Side-chain requirements of a nanobody directed at a Desulfovibrionaceae protein

The target was a protein, or possibly one domain of a protein, from the bacterial family Desulfovibrionaceae. Its site combined a helical face rich in acidic residues with an N-terminal strand and the adjoining loop.

Target sequence: MEISGQLEIGYQDDQGCFHKTFTMRLATLEDIEKAIEAAGIGASTARIRRYEWARTLTQLGSFKDEAITPEMLATLASTEFGILEDAQETLRGKLKAVSNASKNTEC

Starting nanobody (VHH) sequence: QLQLVESGGGLVQPGGSLRLSCEASGFPFSNYAMYWYRQAPGKQRELVAFIAADGSTGYADSVKGRFTISRDNAKNTVYLQMNSLRPEDTAIYYCAKKIFDYGGNTEYWGKGTPVTVSS

In silico complex, binder last:
């Protein structure tokens, strides 16, 4: 369902503390639709991904769920993009493996 | 500059064991998942195992219970312990890292380390 990871630099809060740990769930089709709508007409792929991650990150340091905003993610160092993509891809791979192993429970 | 260097392959009898190593450099190793693939002659490259940044693992059905992937972030190294080896495990084994860019995913591969399982 979820995967955990760490950012290289992290999110720096108003107190100067760096938040590096995160937990991510897989996006649903609704998450993708909402991210595209929120990102606006003509938004870049990078902007849409940021809005998507704001929905799918369930924890970033001490921040939870809706406290994680696209504006917070906009401040991350550019090198964090690859780390977040890697986590999402690994989670997708884990869930695909679980789905394939559940052969006996297919409808 | 990204580098992945595999080692530890060789010739082994059926039922034997080998431990493969992959030393990584040029990226923040502890933040990324690492992958082992293999390619037998005349076959497509196939995923053998992966280890996520959080230490969670996954295995191909053909090796589950026999192979163990692990990592040592202090040494920037990922390992594949291969036990109860069979002739069908004969292949070149590759360490890999996924690379993410705009528009798609690609993979960086090491040079590979050959493993031969035969009498």
């Amino acid at each position: 369902m979820e995967i955990s990871g760490q950012l290289e630099i992290g999110y720096q809060d108003d107190q100067g503390c760096f938040h590096k740990t995160f937990t991510m769930r897989l996006a649903t089709l609704e998450d993708i639709e909402k991210a595209i709508e929120a990102a606006g007409i003509g938004a870049s792929t990078a902007r849409i991904r940021r809005y998507e991650w704001a929905r799918t990150l369930t924890q970033l340091g001490s921040f939870k769920d809706e406290a994680i905003t696209p504006e917070m993610l906009a401040t991350l160092a550019s090198t964090e993009f690859g780390i977040l993509e890697d986590a999402q891809e690994t989670l997708r791979g884990k869930l695909k493996a679980v789905s394939n192993a559940s052969k006996n429970t297919e409808c | 500059q990204l580098q992945l260097v595999e080692s530890g392959g060789g010739l082994v009898q059926p039922g034997g064991s080998l431990r493969l190593s992959c030393e990584a450099s040029g990226f923040p190793f502890s933040n990324y998942a690492m992958y082992w693939y293999r390619q037998a002659p005349g076959k497509q490259r196939e995923l053998v195992a992966f280890i996520a940044a959080d230490g969670s693992t996954g295995y191909a059905d053909s090796v589950k219970g026999r192979f163990t992937i692990s990592r040592d972030n202090a040494k920037n190294t990922v390992y594949l312990q291969m036990n109860s080896l069979r002739p069908e495990d004969t292949a070149i084994y590759y360490c890999a890292k996924k690379i993410f860019d705009y528009g798609g995913n690609t993979e960086y591969w090491g040079k590979g380390t050959p493993v031969t399982v035969s009498s």

Residues were numbered sequentially along each chain, not by an antibody scheme. All structures were computational predictions, and all outcomes were calculated from the modelled interfaces rather than measured.

In the starting model, binder CDR1 residues 31 to 33 reached from target Q6 on the strand to I83 and D86 on the helix. CDR2 met target S4, T90 and K94, and CDR3 met target E85, D86 and E89. Each candidate was made from the best design so far, termed the reference, and compared with it.

Judged against the starting reference, A to H at position 33 conferred greatly diminished predicted binding. Binder A33 had hydrogen bonded through its backbone to target D86, whereas the histidine variant could not be placed reliably. With the backbone so near the helix, there was probably little room for a ring.

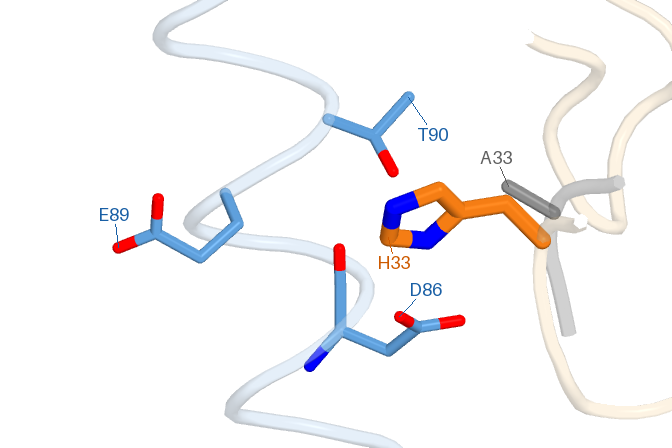
A to H at position 33 beside target D86, E89 and T90, with the old side chain gray, the new one orange and target residues blue. Each close-up shows one of several predicted models, with close polar atoms joined by dashes; the text follows the consensus of the predictions, so the two can differ.

Predicted binding after A to Y at position 33 deteriorated. No dependable pose showed whether the bond to target D86 survived, but crowding was again a plausible cause.

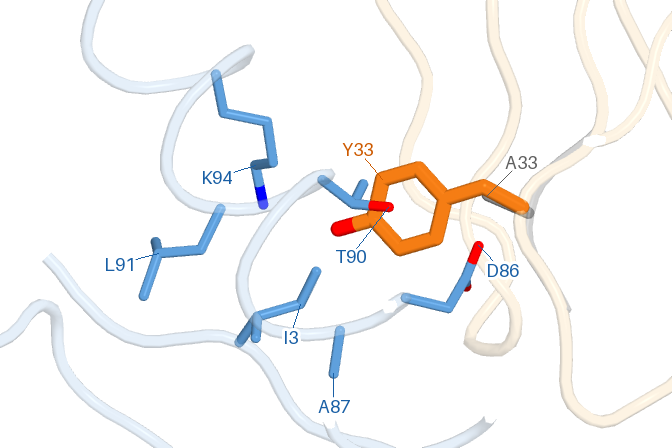
A to Y at position 33, laid onto the reference pose near target D86, A87 and T90.

The mutation N to V at position 31 did essentially nothing to modelled binding, and the reference was kept. Binder N31 had hydrogen bonded to the backbone of target Q6 and rested against I83. Valine touched both without that bond, and binder Y32 lost contact with target G82. Nonpolar packing may have offset these losses.

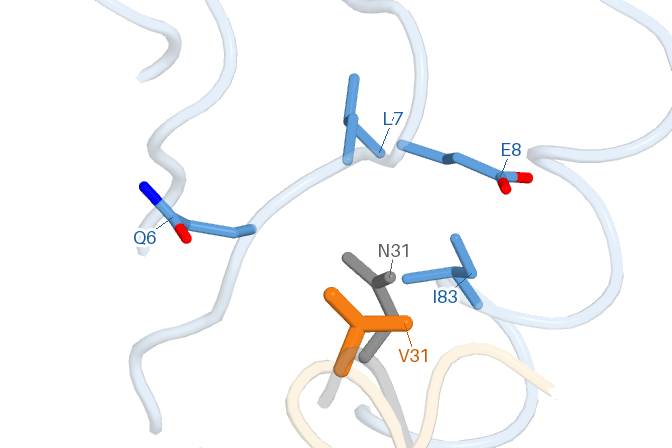
N to V at position 31, with target Q6, L7, E8 and I83.

Relative to the reference, N to Q at position 31 conferred much weaker predicted binding. The model gave no trustworthy pose. Glutamine carries the same amide one carbon farther out, which may have been a poor fit between target Q6 and I83.

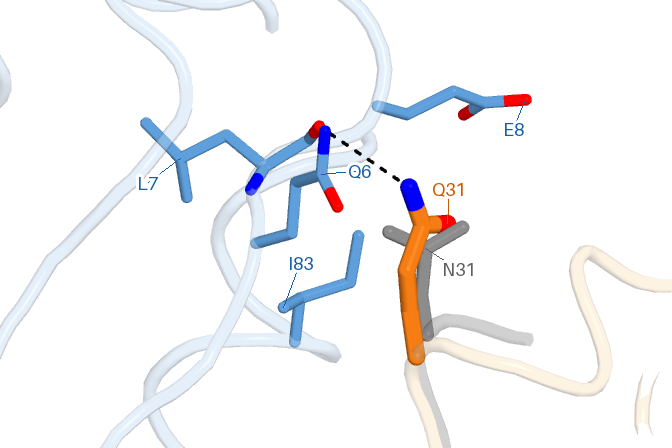
N to Q at position 31, with target Q6, L7, E8 and I83.

After N to V at position 31 together with Y to E at position 32, computed binding deteriorated sharply. Binder Y32 had lain against target G82, I83 and D86, and the variant had no reliable placement. Since valine alone had been neutral, suspicion fell on glutamate, which replaced an aromatic ring with a negative charge near an acidic helix.

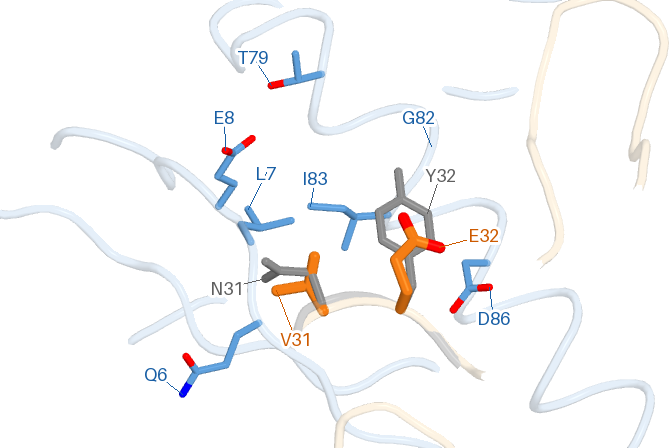
N to V at position 31 and Y to E at position 32, laid onto the reference pose near target Q6, G82, I83 and D86.

The mutation N to D at position 105 greatly reduced predicted binding. Binder N105, in CDR3, had made no consistent target contact, and the variant's pose was uncertain, so contacts did not explain the result. Repulsion from the acidic site was one possibility.

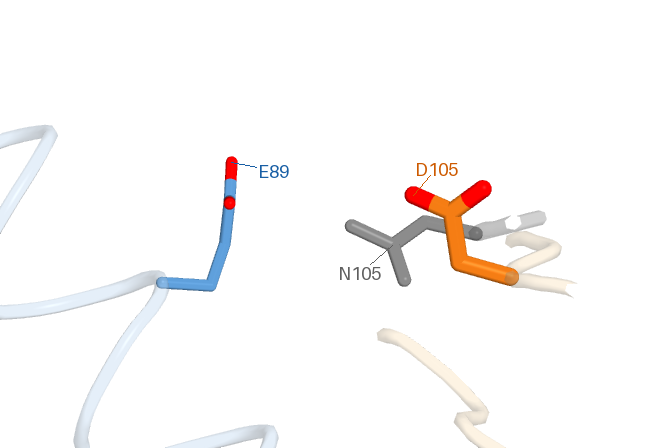
N to D at position 105, with target E89.

Judged against the reference, N to L at position 31 conferred improved predicted binding, and this candidate became the reference. Leucine gave up the hydrogen bond to target Q6 but packed against Q6, E8 and I83. Its broader nonpolar surface apparently outweighed losses elsewhere: binder P28 and Y32 no longer touched target E8 and G82, respectively, and binder S56 lost its hydrogen bond to target K94.

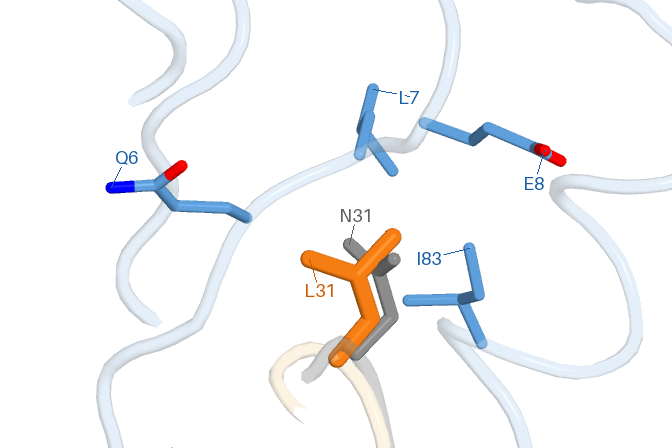
N to L at position 31, with target Q6, L7, E8 and I83.

Modelled binding after Y to N at position 32 deteriorated severely. Tyrosine had covered target I83 and D86, and the asparagine variant found no convincing pose. Because this replacement was uncharged, the result suggested that the ring itself mattered.

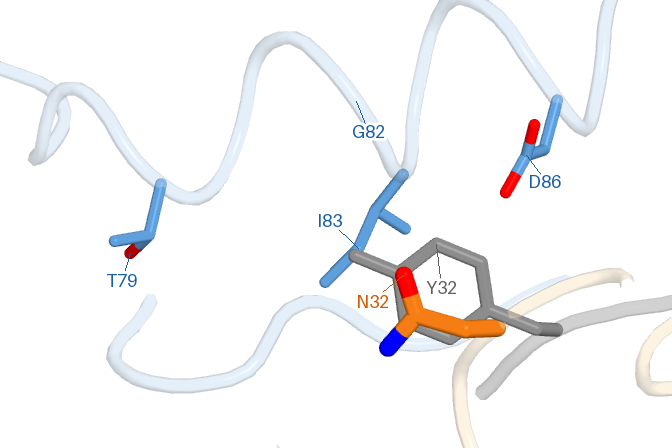
Y to N at position 32, with target T79, G82, I83 and D86.

Combining L to Q at position 31 with A to R at position 33 greatly reduced expected binding. Binder L31 had contacted target Q6, E8 and I83, and binder A33 had met target D86 and T90, but the new complex could not be modelled with confidence. Either mutation could have been responsible, and any attraction of arginine to the acidic helix seemed insufficient to compensate.

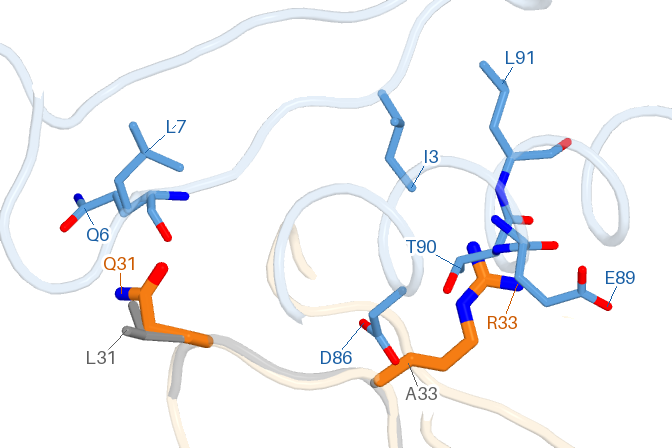
L to Q at position 31 and A to R at position 33, laid onto the reference pose near target Q6, D86, E89 and T90.

Against the reference, D to E at position 54 conferred diminished predicted binding. Binder D54, in CDR2, had touched target S4 and hydrogen bonded to its backbone. The longer glutamate contacted target I3 and S4 and formed a salt bridge with K94, but lost the backbone bond. An ion pair between flexible side chains was perhaps worth less than that link to the strand.

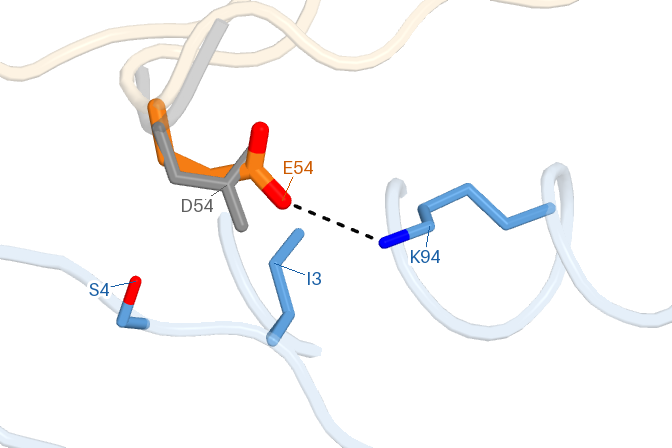
D to E at position 54, with target I3, S4 and K94.

After L to S at position 31 together with A to S at position 33, predicted binding improved, and both mutations were carried forward. Binder S31 restored the hydrogen bond to the target Q6 backbone while still touching I83. Binder S33 kept its backbone bond to target D86 and added side-chain hydrogen bonds to D86 and T90.

Nearby, binder P28 regained target E8, and binder Y32 regained target G82 and bonded to the I83 backbone. Binder F50, A52 and S56 lost packing against target G93, T90 and K94, respectively. Small hydroxyl side chains plausibly supplied polar contacts without crowding, although neither serine was tested alone.

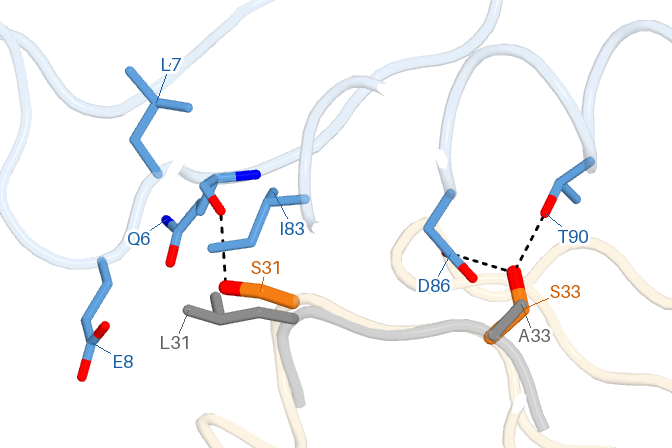
L to S at position 31 and A to S at position 33, with target Q6, I83, D86 and T90.

The mutation S to Y at position 33 greatly reduced computed binding relative to the new reference. It removed the hydroxyl that had linked target D86 and T90, and no reliable pose emerged. Tyrosine's own hydroxyl, at the end of a bulky ring, was presumably too distant to substitute.

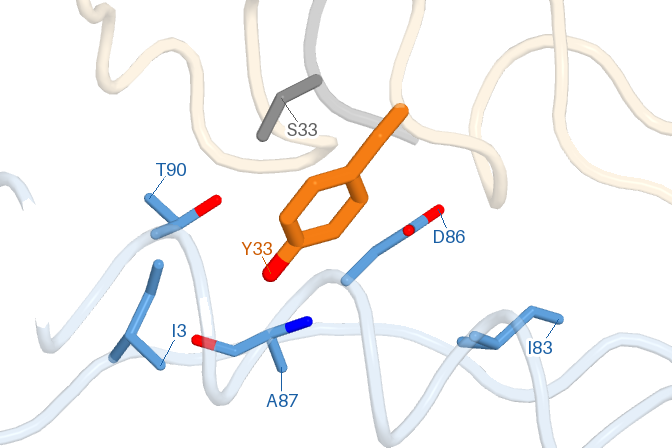
S to Y at position 33, with target I3, I83, D86, A87 and T90.

Judged against the reference, F to Y at position 100 conferred improved predicted binding, and the mutation was retained. Binder F100, in CDR3, had lain across target E85, D86 and E89. Tyrosine preserved that packing, extended it to target G82 and hydrogen bonded to D86. The gain probably came from adding a donor to a ring already seated beside a carboxylate.

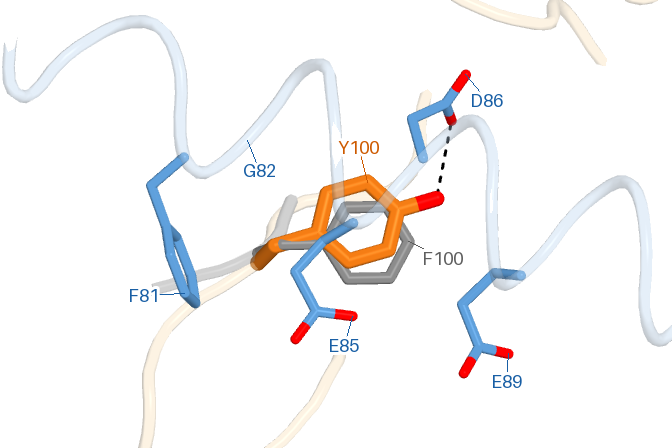
F to Y at position 100, with target G82, E85, D86 and E89.

Modelled binding after S to T at position 31 deteriorated sharply. Threonine still touched target I83 but lost the bond to the Q6 backbone. Its extra methyl group may have turned the hydroxyl away, although the size of the loss was unexplained, since the similarly branched valine had been tolerated in place of asparagine.

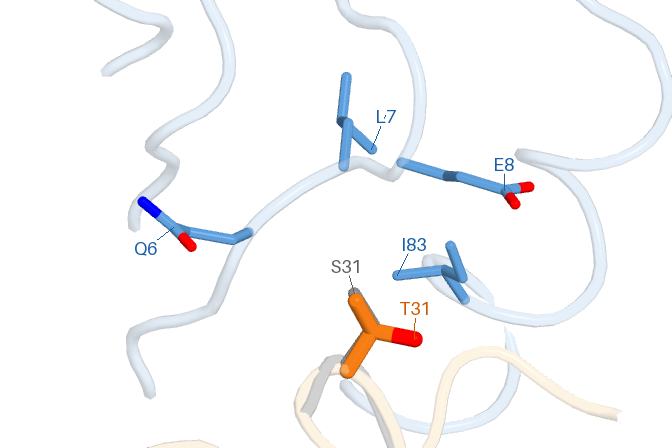
S to T at position 31, with target Q6, L7, E8 and I83.

The mutation S to M at position 31 reduced predicted binding. Methionine packed against target L7, E8 and I83 but no longer engaged Q6. Valine and leucine had both kept contact with that target residue, so its loss may have mattered more than the change in polarity.

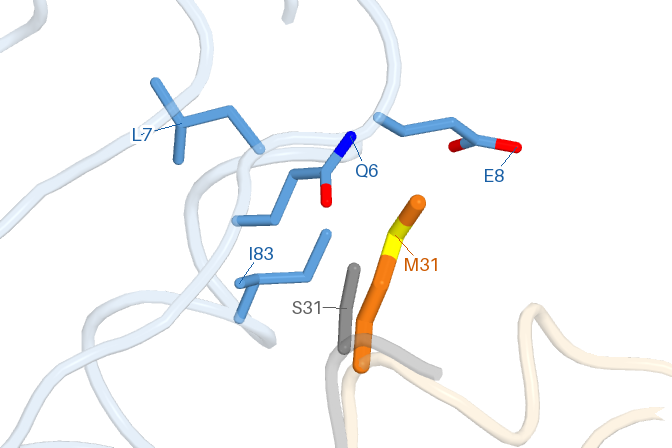
S to M at position 31, with target Q6, L7, E8 and I83.

Relative to the reference, Y to A at position 32 conferred greatly diminished computed binding. Tyrosine had covered target G82, I83 and D86 and bonded to the I83 backbone, whereas the variant could not be positioned with confidence. A methyl group was presumably too small to replace it.

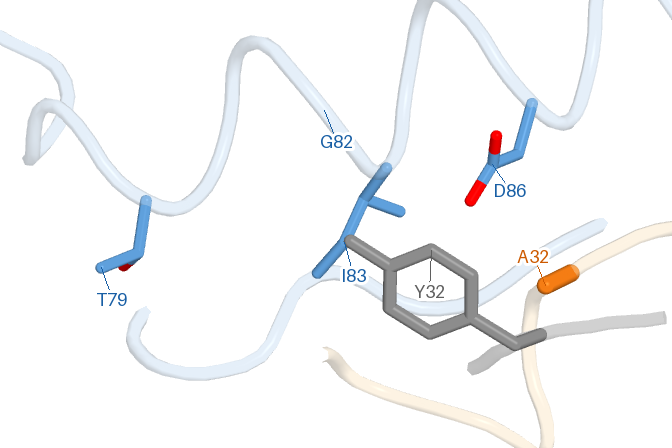
Y to A at position 32, with target T79, G82, I83 and D86.

Predicted binding after S to Q at position 33 deteriorated severely. Serine's bonds to target D86 and T90 gave way to an uncertain pose. Glutamine can also form hydrogen bonds, so its size was the likelier obstacle.

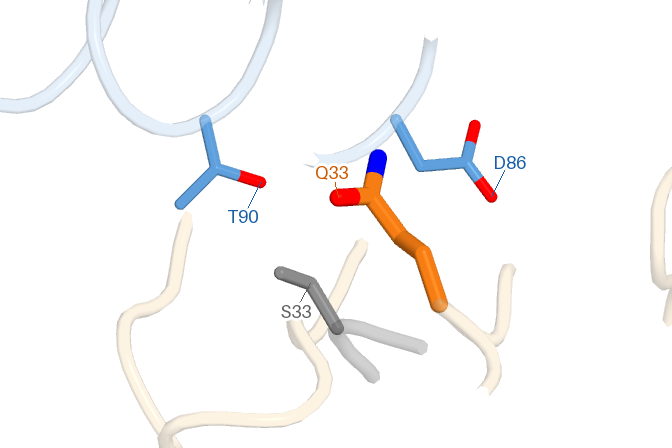
S to Q at position 33, with target D86 and T90.

The best design overall carried N to S at position 31, A to S at position 33 and F to Y at position 100. Its interface was modelled with confidence, and its predicted binding was far better than that of the start.

Final sequence: QLQLVESGGGLVQPGGSLRLSCEASGFPFSSYSMYWYRQAPGKQRELVAFIAADGSTGYADSVKGRFTISRDNAKNTVYLQMNSLRPEDTAIYYCAKKIYDYGGNTEYWGKGTPVTVSS

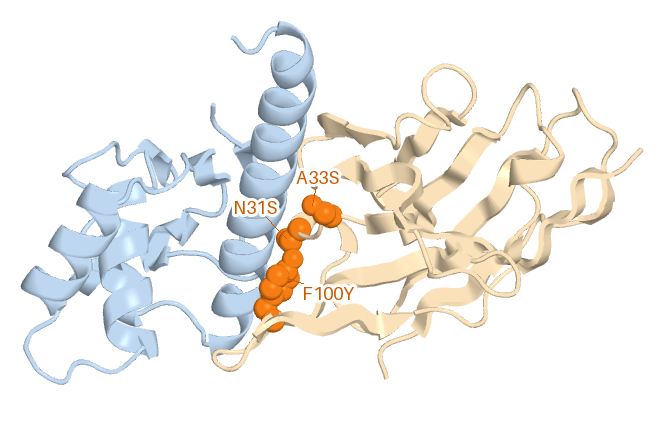
The final complex, with the target pale blue, the binder pale orange and the mutated side chains S31, S33 and Y100 as orange spheres.

Taken together, the predictions favored an interface built around target D86 and carried by binder positions 31 to 33 and 100. Position 33 needed a small side chain, with serine reaching target D86 and T90. Tyrosine was preferred at positions 32 and 100, where it combined packing on the helix with hydrogen bonding. Position 31 suited residues that engaged both target Q6 and I83, as serine did in the final design and leucine had earlier. Around this core, binder D54 held the target S4 backbone, while binder P28, F50, S56 and Y102 made contacts that were not tested by mutation.

The predictions disfavored bulk at position 33, loss of the ring at 32, glutamine, threonine or methionine at 31, a longer acid at 54 and aspartate at 105.